Engineer: The target is IorB, a subunit of a bacterial indolepyruvate oxidoreductase, or possibly one domain of it.

Target sequence: MSNVKSVMIVGVGGQGTLLASRVLGSAMLSQGVDVKVSEVHGMSQRGGSVVTYVRYGDKVYSPIIAQGEADVLLAFEALEAARYLPWLKPEGTVVVNTQQMDPMPVVTGVAEYPKDILGKVREQGVKVVALDALGMAEEAGSSKAVNVVLIGAMAKKLDLPKEVWIDTIKETVPSKFIDMNLKAFELGYNADV

Starting 94-residue minibinder: GKKEREEMLEKLVNHSVDTFLLMAENIPEFEIKLIVKNAKGDVIVFDLDADKLKKMSRKELEDFFRNLILKFMKKTGSPATEVEVEIIYSIKPQ

Co-folded model of the target and the binder:
């Protein structure tokens, strides 16, 4: 049996997926487990998809998350959640920001944003934690804290003490933004979803 | 256009540097690989020396990653808009 847990973080450039992967990786490393992080970025119709695989456990041999292997899909945007859903285990959890970011075909009028994306995701039988992470980040003090709100929602589903996440955030973010990011984490962690 | 391709190259470079610096800030030892690829199936794997990279300034890191991506682009004929970059960090507890 595998002791390896796999978290897939998906978004587009500029959404702070890098900080999310850092907080997750550092939190797990602080527990003395093996960690591999793979970050993939490149061109797409939106100026580049950013996909991060974070795998951790007693021994991690490969950074790659194969289709059907992810325990958690952490999605910064609803369309990205749907796009990468095949990577999630049938019993896995999607943690998703309900914000919709139109891809270039939608912006240019060539295509329409798919309707009821999250409803279609739920039809696959996976667990869905959906929240307005942008609204919560703004409540915490900055729209740039979406990443930490989502970390908070995900942390509720992972088997680490809340204090480990709090300590990791304090060590990872600039000191003058600690209070705002801890508020963002709390909003996500306590979200009624 | 040419402006879009130049902007994309700098985005790939800046993201790669940002990712490396964030990883290096709090992780004392890790192994790093850079994989550059396109949709045509071309792939180049660069085994990197994290200790040497940690000694570089941001500008030196930008030049370093840019040169590797440009090397892939020249070898494959791919514009930056067709390039995908993957960075793999392998971290072991001390």
């Amino acid at each position: 049996m595998s002791n390896v847990k796999s978290v897939m973080i998906v978004g587009v450039g500029g959404q702070g997926t890098l900080l999310a992967s850092r907080v997750l990786g550092s939190a797990m490393l602080s527990q003395g487990v093996d960690v591999k992080v793979s970050e993939v970025h490149g061109m797409s119709q939106r100026g580049g998809s950013v996909v991060t695989y974070v795998r951790y456990g007693d021994k991690v041999y490969s950074p790659i998350i194969a289709q059907g292997e992810a325990d958690v899909l952490l999605a910064f945007e609803a369309l990205e959640a749907a796009r990468y859903l095949p990577w999630l285990k049938p019993e896995g959890t999607v943690v998703v920001n309900t914000q919709q970011m139109d891809p270039m075909p939608v912006v240019t009028g060539v295509a329409e944003y798919p309707k009821d994306i999250l409803g279609k995701v739920r039809e696959q039988g996976v667990k869905v934690v959906a929240l307005d992470a942008l609204g919560m980040a703004e409540e915490a003090g900055s729209s740039k804290a979406v990443n930490v709100v989502l970390i908070g929602a995900m942390a509720k589903k992972l088997d680490l003490p809340k204090e480990v996440w709090i300590d990791t955030i304090k060590e990872t973010v600039p000191s003058k933004f600690i209070d705002m990011n801890l508020k963002a984490f709390e909003l996500g962690y306590n979200a009624d979803v | 256009g040419k402006k879009e391709r130049e902007e994309m190259l700098e985005k790939l470079v800046n993201h790669s540097v940002d990712t490396f610096l964030l990883m290096a800030e709090n992780i004392p030892e890790f192994e790093i690989k850079l994989i550059v690829k396109n949709a045509k199936g071309d792939v180049i794997v660069f085994d990197l020396d994290a200790d040497k990279l940690k000694k570089m300034s941001r500008k030196e890191l930008e030049d370093f990653f840019r040169n590797l991506i440009l090397k892939f682009m020249k070898k494959t004929g791919s514009p930056a808009t067709e390039v995908e970059v993957e960075i793999i960090y392998s971290i072991k507890p001390q």

Where does the binder sit?

Analyst: Its third strand pairs backbone to backbone with the target's Val35 to Met43 stretch, while its first helix lies against target His41, Leu18 and Arg22. All structures and binding effects here are computed, and none has been tested experimentally.

Engineer: Gain, loss or no change from S16R?

Analyst: A predicted loss. Binder Ser16, in the first helix, hydrogen-bonds to target His41. With arginine, the binder cannot be placed reliably, so crowding by the long side chain is only a guess.

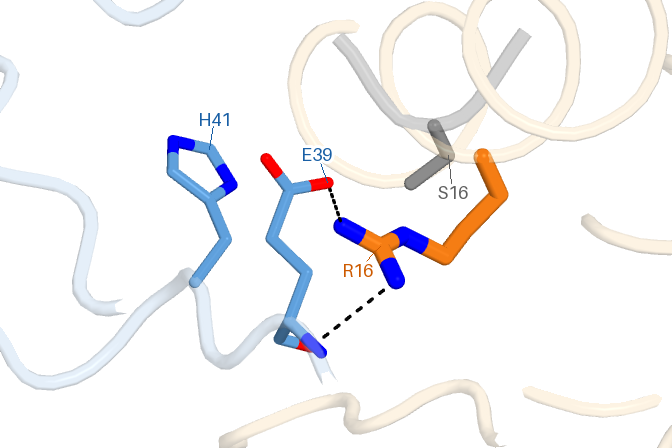
S16R near target Glu39 and His41, with the old side chain gray, the new one orange and target residues blue. Dashes in these pictures mark polar contacts in a single prediction; the text counts only contacts that most of the models share.

Engineer: Does L12T reduce affinity?

Analyst: No, predicted affinity stays about level. In the same helix, Leu12 rests against target His41, whereas threonine makes a backbone hydrogen bond to it, apparently an even trade. The starting design remains the incumbent.

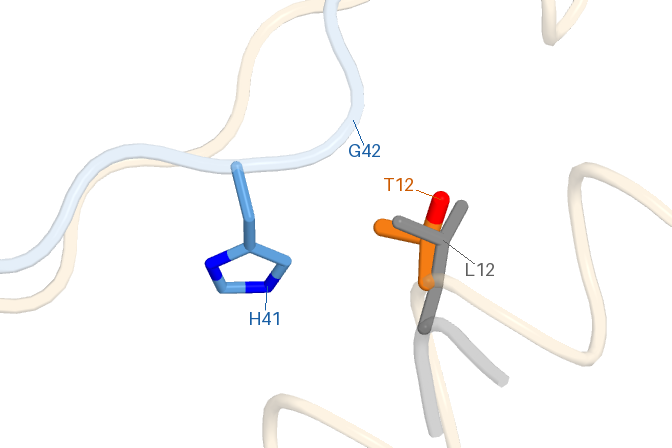
L12T beside target His41 and Gly42.

Engineer: How does binding shift, if at all, with I27R?

Analyst: Sharply upward, by prediction. Binder Ile27, in a loop, touches target Leu29. Arginine instead hydrogen-bonds to target Ser26 and lies against Arg22, despite their like charges. Hydrogen bonds also appear from binder Glu25, Glu84 and Ser90 to target Arg22, Ser44 and Lys36, respectively. These polar contacts probably outweigh the repulsion, and this design becomes the incumbent.

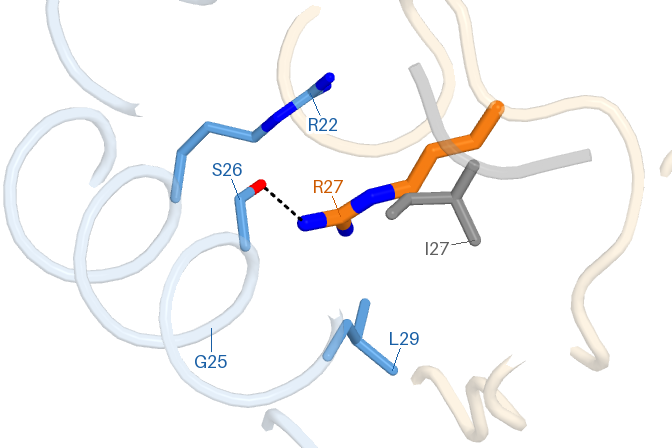
I27R with target Arg22, Gly25, Ser26 and Leu29.

Engineer: Is I88N better, worse or a tie?

Analyst: A predicted tie, so Ile88 stays. Both side chains at this strand position meet target Pro63. Asparagine adds a hydrogen bond to target Ser38, and binder Leu12 gains one to His41, but losing binder Ser90's bond to Lys36 may offset them.

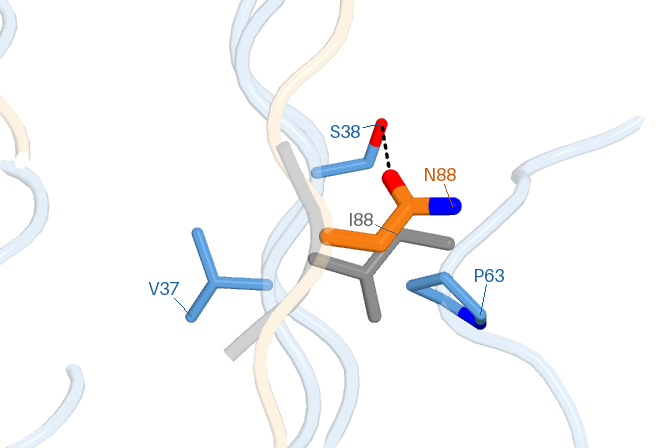
I88N with target Val37, Ser38 and Pro63.

Engineer: Should S90E count as a gain-of-binding swap?

Analyst: No, it is expected to lose binding. Glutamate looks a natural partner for target Lys36, yet it merely rests against the lysine, where binder Ser90 makes a hydrogen bond. Binder Glu84 also loses its bond to target Ser44.

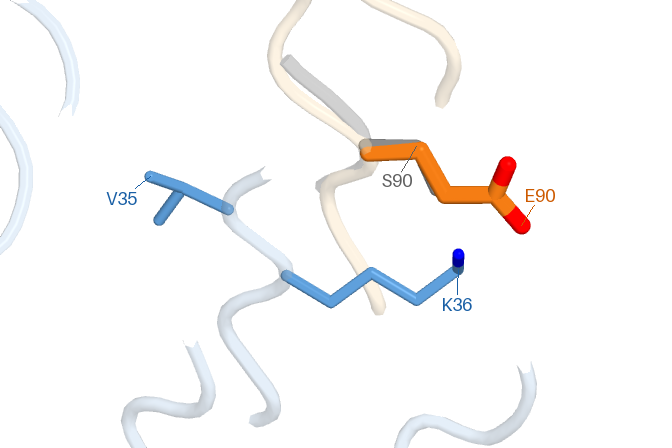
S90E beside target Val35 and Lys36.

Engineer: Gain, loss or no change from T19V?

Analyst: Essentially no predicted change, so the incumbent stands. Valine is about threonine's size and touches the same target residues, Leu18 and Glu39, suggesting that this helix position has little use for the hydroxyl.

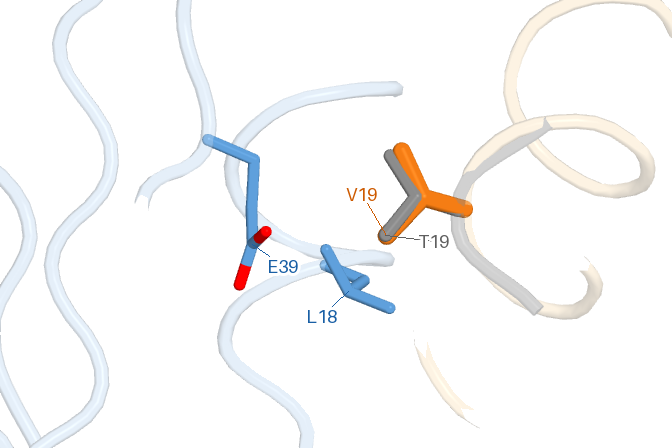
T19V with target Leu18 and Glu39.

Engineer: Does D18L/I88E reduce affinity?

Analyst: Yes, predicted affinity falls. Binder position 18, in the helix, has no lasting target contact either way, and Glu88 still meets target Pro63. Binder Glu84's hydrogen bond to Ser44 disappears amid other rearrangements. A charge beside proline may be unwelcome, but neither swap can be blamed alone.

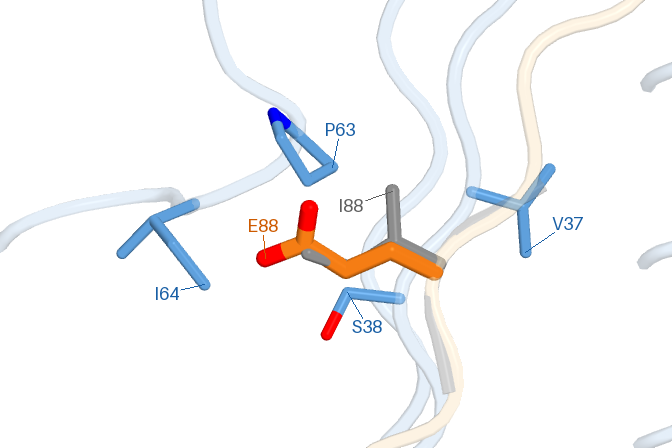
I88E with target Val37, Ser38, Pro63 and Ile64.

Engineer: How does binding shift with N26V/I87E?

Analyst: Steeply downward in the model. Binder Val26, at the helix's end, makes fuller contact with target Arg22 than asparagine does, but binder Glu25 loses its bond to that arginine. Binder Glu87 keeps the backbone pairing with target Glu39 while bringing two acids together. Repulsion is plausible, though the swaps' effects cannot be separated.

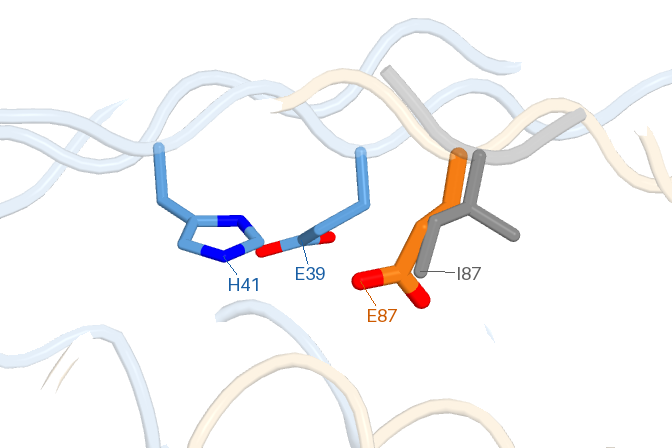
I87E beside target Glu39 and His41.

Engineer: Better, worse or a tie for H15F?

Analyst: Far worse, as predicted. Binder His15, in the helix, touches target Glu39 and His41 and hydrogen-bonds to the glutamate. Phenylalanine also reaches target Val40 but cannot make that bond, probably leaving the acid against a nonpolar ring. The salt bridge from binder Lys92 to target Asp34 goes too.

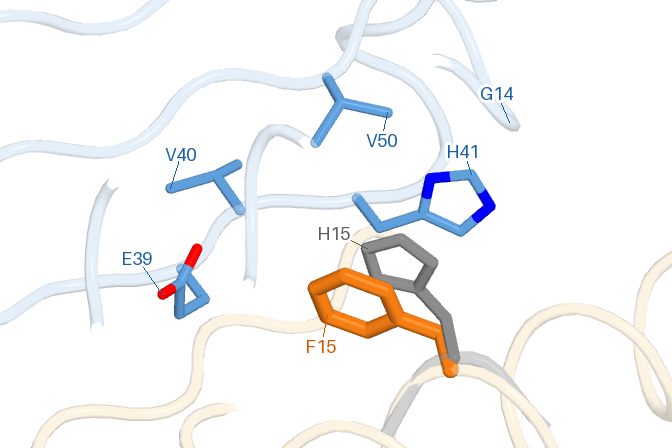
H15F with target Gly14, Glu39, Val40, His41 and Val50.

Engineer: Is T19V/I91M a gain-of-binding design?

Analyst: Yes, it gains predicted binding, and both swaps join the incumbent. Binder Val19 keeps threonine's contacts. In the loop after the strand, Met91 retains isoleucine's backbone bond to target Val35 and contact with Leu29, and now nestles against Val35 and Val37. Since T19V alone is neutral, flexible methionine fitting this hydrophobic patch is the likelier cause.

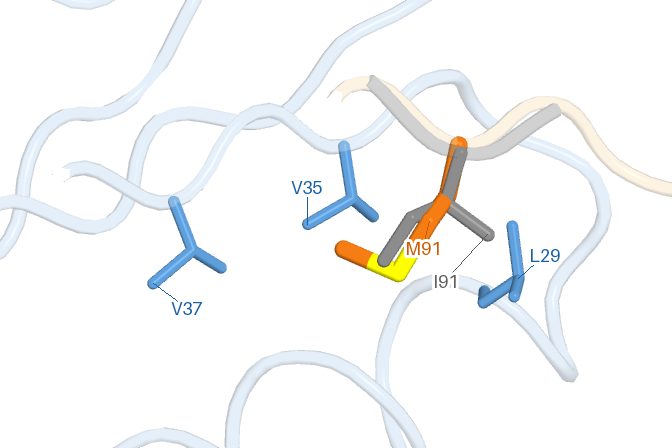
I91M among target Leu29, Val35 and Val37.

Engineer: Gain, loss or no change from E82M?

Analyst: A predicted gain, and it is carried forward. On the binder strand, Glu82 only grazes target Met43, whereas methionine settles against Ser44. The whole binder shifts: its Met8 reaches target Gln45, and its Lys11 and Leu12 meet Met43. Meanwhile, binder Leu12 leaves His41 and binder His15 leaves Glu39. The benefit may owe as much to this repositioning as to methionine's own contact.

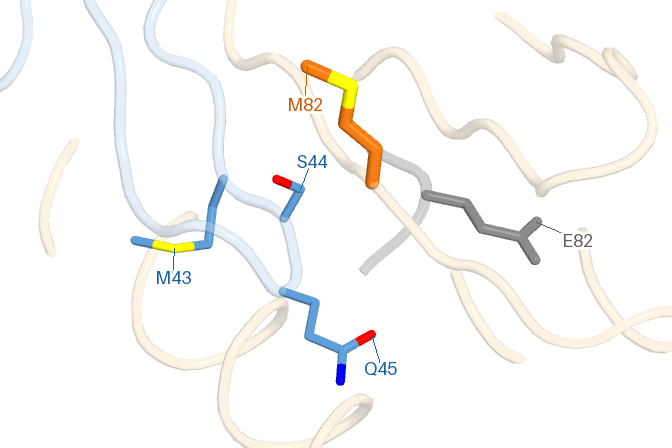
E82M with target Met43, Ser44 and Gln45.

Engineer: Does H15E reduce affinity?

Analyst: Yes, computed affinity drops. Binder His15 now hydrogen-bonds to the backbone of target His41 and lies along His41, Gly42 and Met43. Glutamate keeps only the Met43 contact. Taken with H15F, this suggests the position needs both a ring and hydrogen bonding.

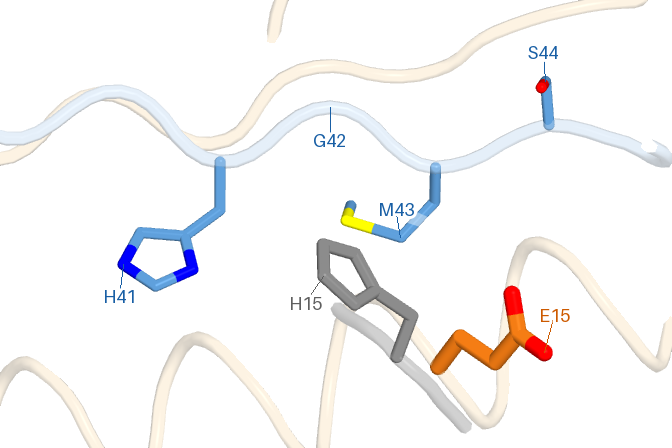
H15E with target His41, Gly42, Met43 and Ser44.

Engineer: How does binding shift, if at all, with Q94D?

Analyst: It hardly shifts in the prediction. Neither residue at the binder's C-terminus holds a target contact, which probably explains the indifference. Gln94 stays.

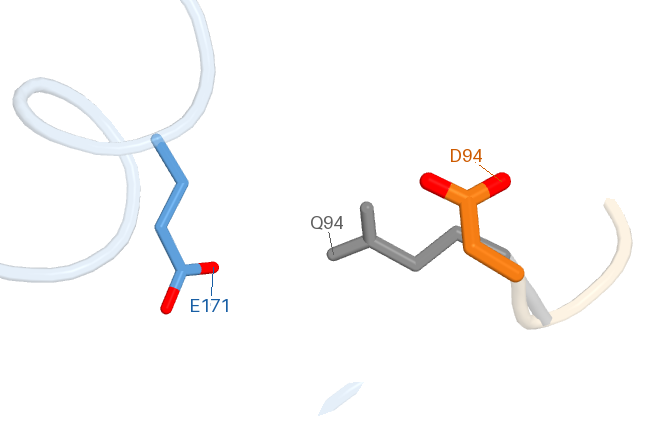
Q94D with target Glu171.

Engineer: How would you tag M91I: better, worse or tie?

Analyst: Predicted worse, so binder Met91 stays. Isoleucine keeps the backbone bond to target Val35 and the packing against Gly25, Val35 and Val37, even adding Leu29. The contacts don't explain the loss, but the reversal supports crediting methionine earlier.

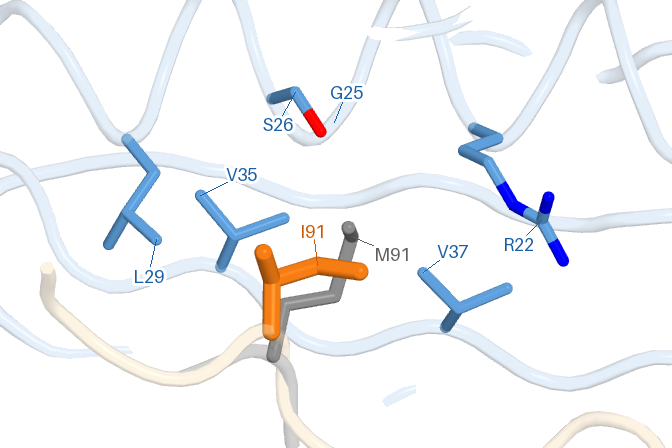
M91I with target Gly25, Leu29, Val35, Val37 and their neighbors.

Engineer: On this incumbent, is I88N a gain-of-binding swap?

Analyst: Yes, modeled binding improves, and the swap is kept. Binder Ile88 leans on target Ser38 and Pro63. Asparagine holds Pro63 and hydrogen-bonds to Ser38, while binder Glu86 gives up its bond to that serine. Asparagine has the same contacts in the earlier tie, so the difference may come from the intervening swaps and shifted pose.

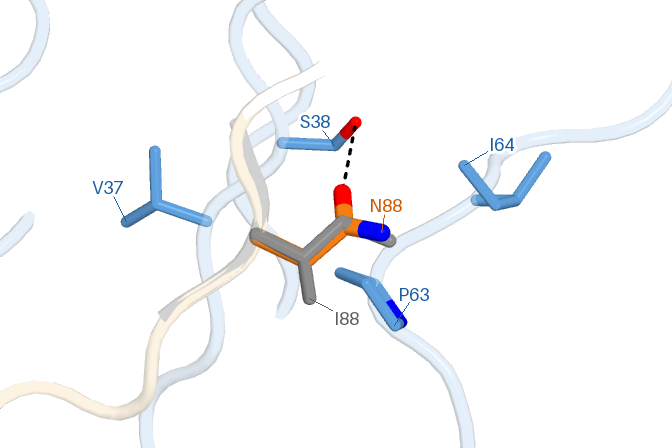
I88N with target Val37, Ser38, Pro63 and Ile64.

Engineer: Gain, loss or no change from Y89M?

Analyst: A predicted loss. Binder Tyr89, on the strand, pairs with and rests against target Val37, and also touches and hydrogen-bonds to Glu39. Methionine preserves only the Val37 interactions, so tyrosine's reach to the acid probably matters.

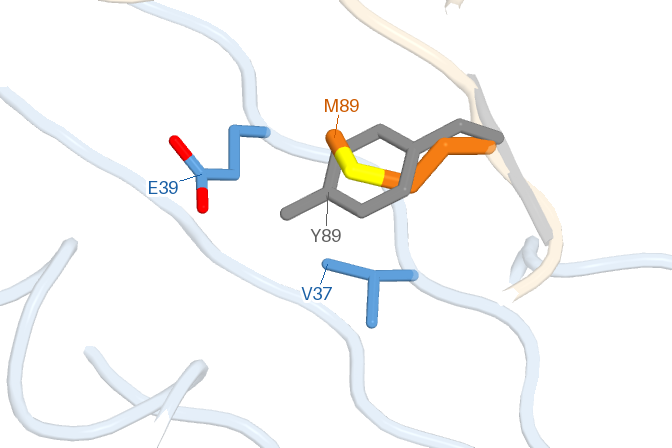
Y89M beside target Val37 and Glu39.

Engineer: Which design is best overall?

Analyst: The one carrying T19V/I27R/E82M/I88N/I91M. It is predicted to bind far better than the start, with a confidently modeled interface.

Its sequence: GKKEREEMLEKLVNHSVDVFLLMAENRPEFEIKLIVKNAKGDVIVFDLDADKLKKMSRKELEDFFRNLILKFMKKTGSPATMVEVEINYSMKPQ

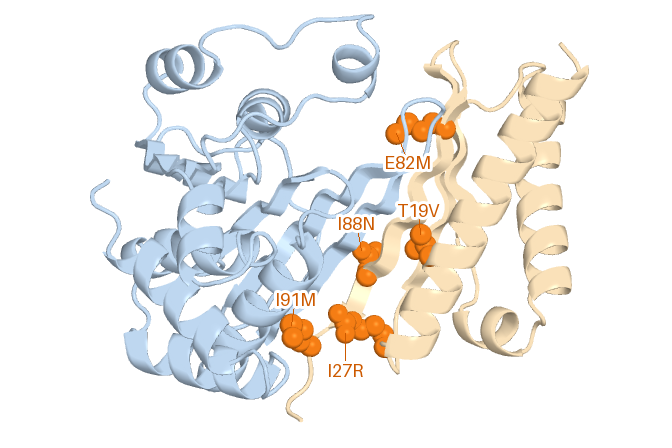
The final complex, with the target pale blue, the binder pale orange and side chains that differ from the start as orange spheres.

Engineer: What does this target want from a binder?

Analyst: The predictions favor an extended backbone pairing, with binder positions 83, 85, 87, 89 and 91 bonded to target Met43, His41, Glu39, Val37 and Val35. Along it, they favor methionine at 91 for the hydrophobic patch, methionine at 82 beside target Ser44, tyrosine at 89 to reach Glu39 and, in the shifted pose, asparagine at 88 for Ser38. Elsewhere on the binder, they favor histidine at 15 and arginine at 27, while threonine or valine serves at 19.

They disfavor arginine at binder position 16, phenylalanine or glutamate at 15, methionine at 89 and glutamate at 90. Glutamate at 87 or 88 is also suspect, although each appears only alongside another swap.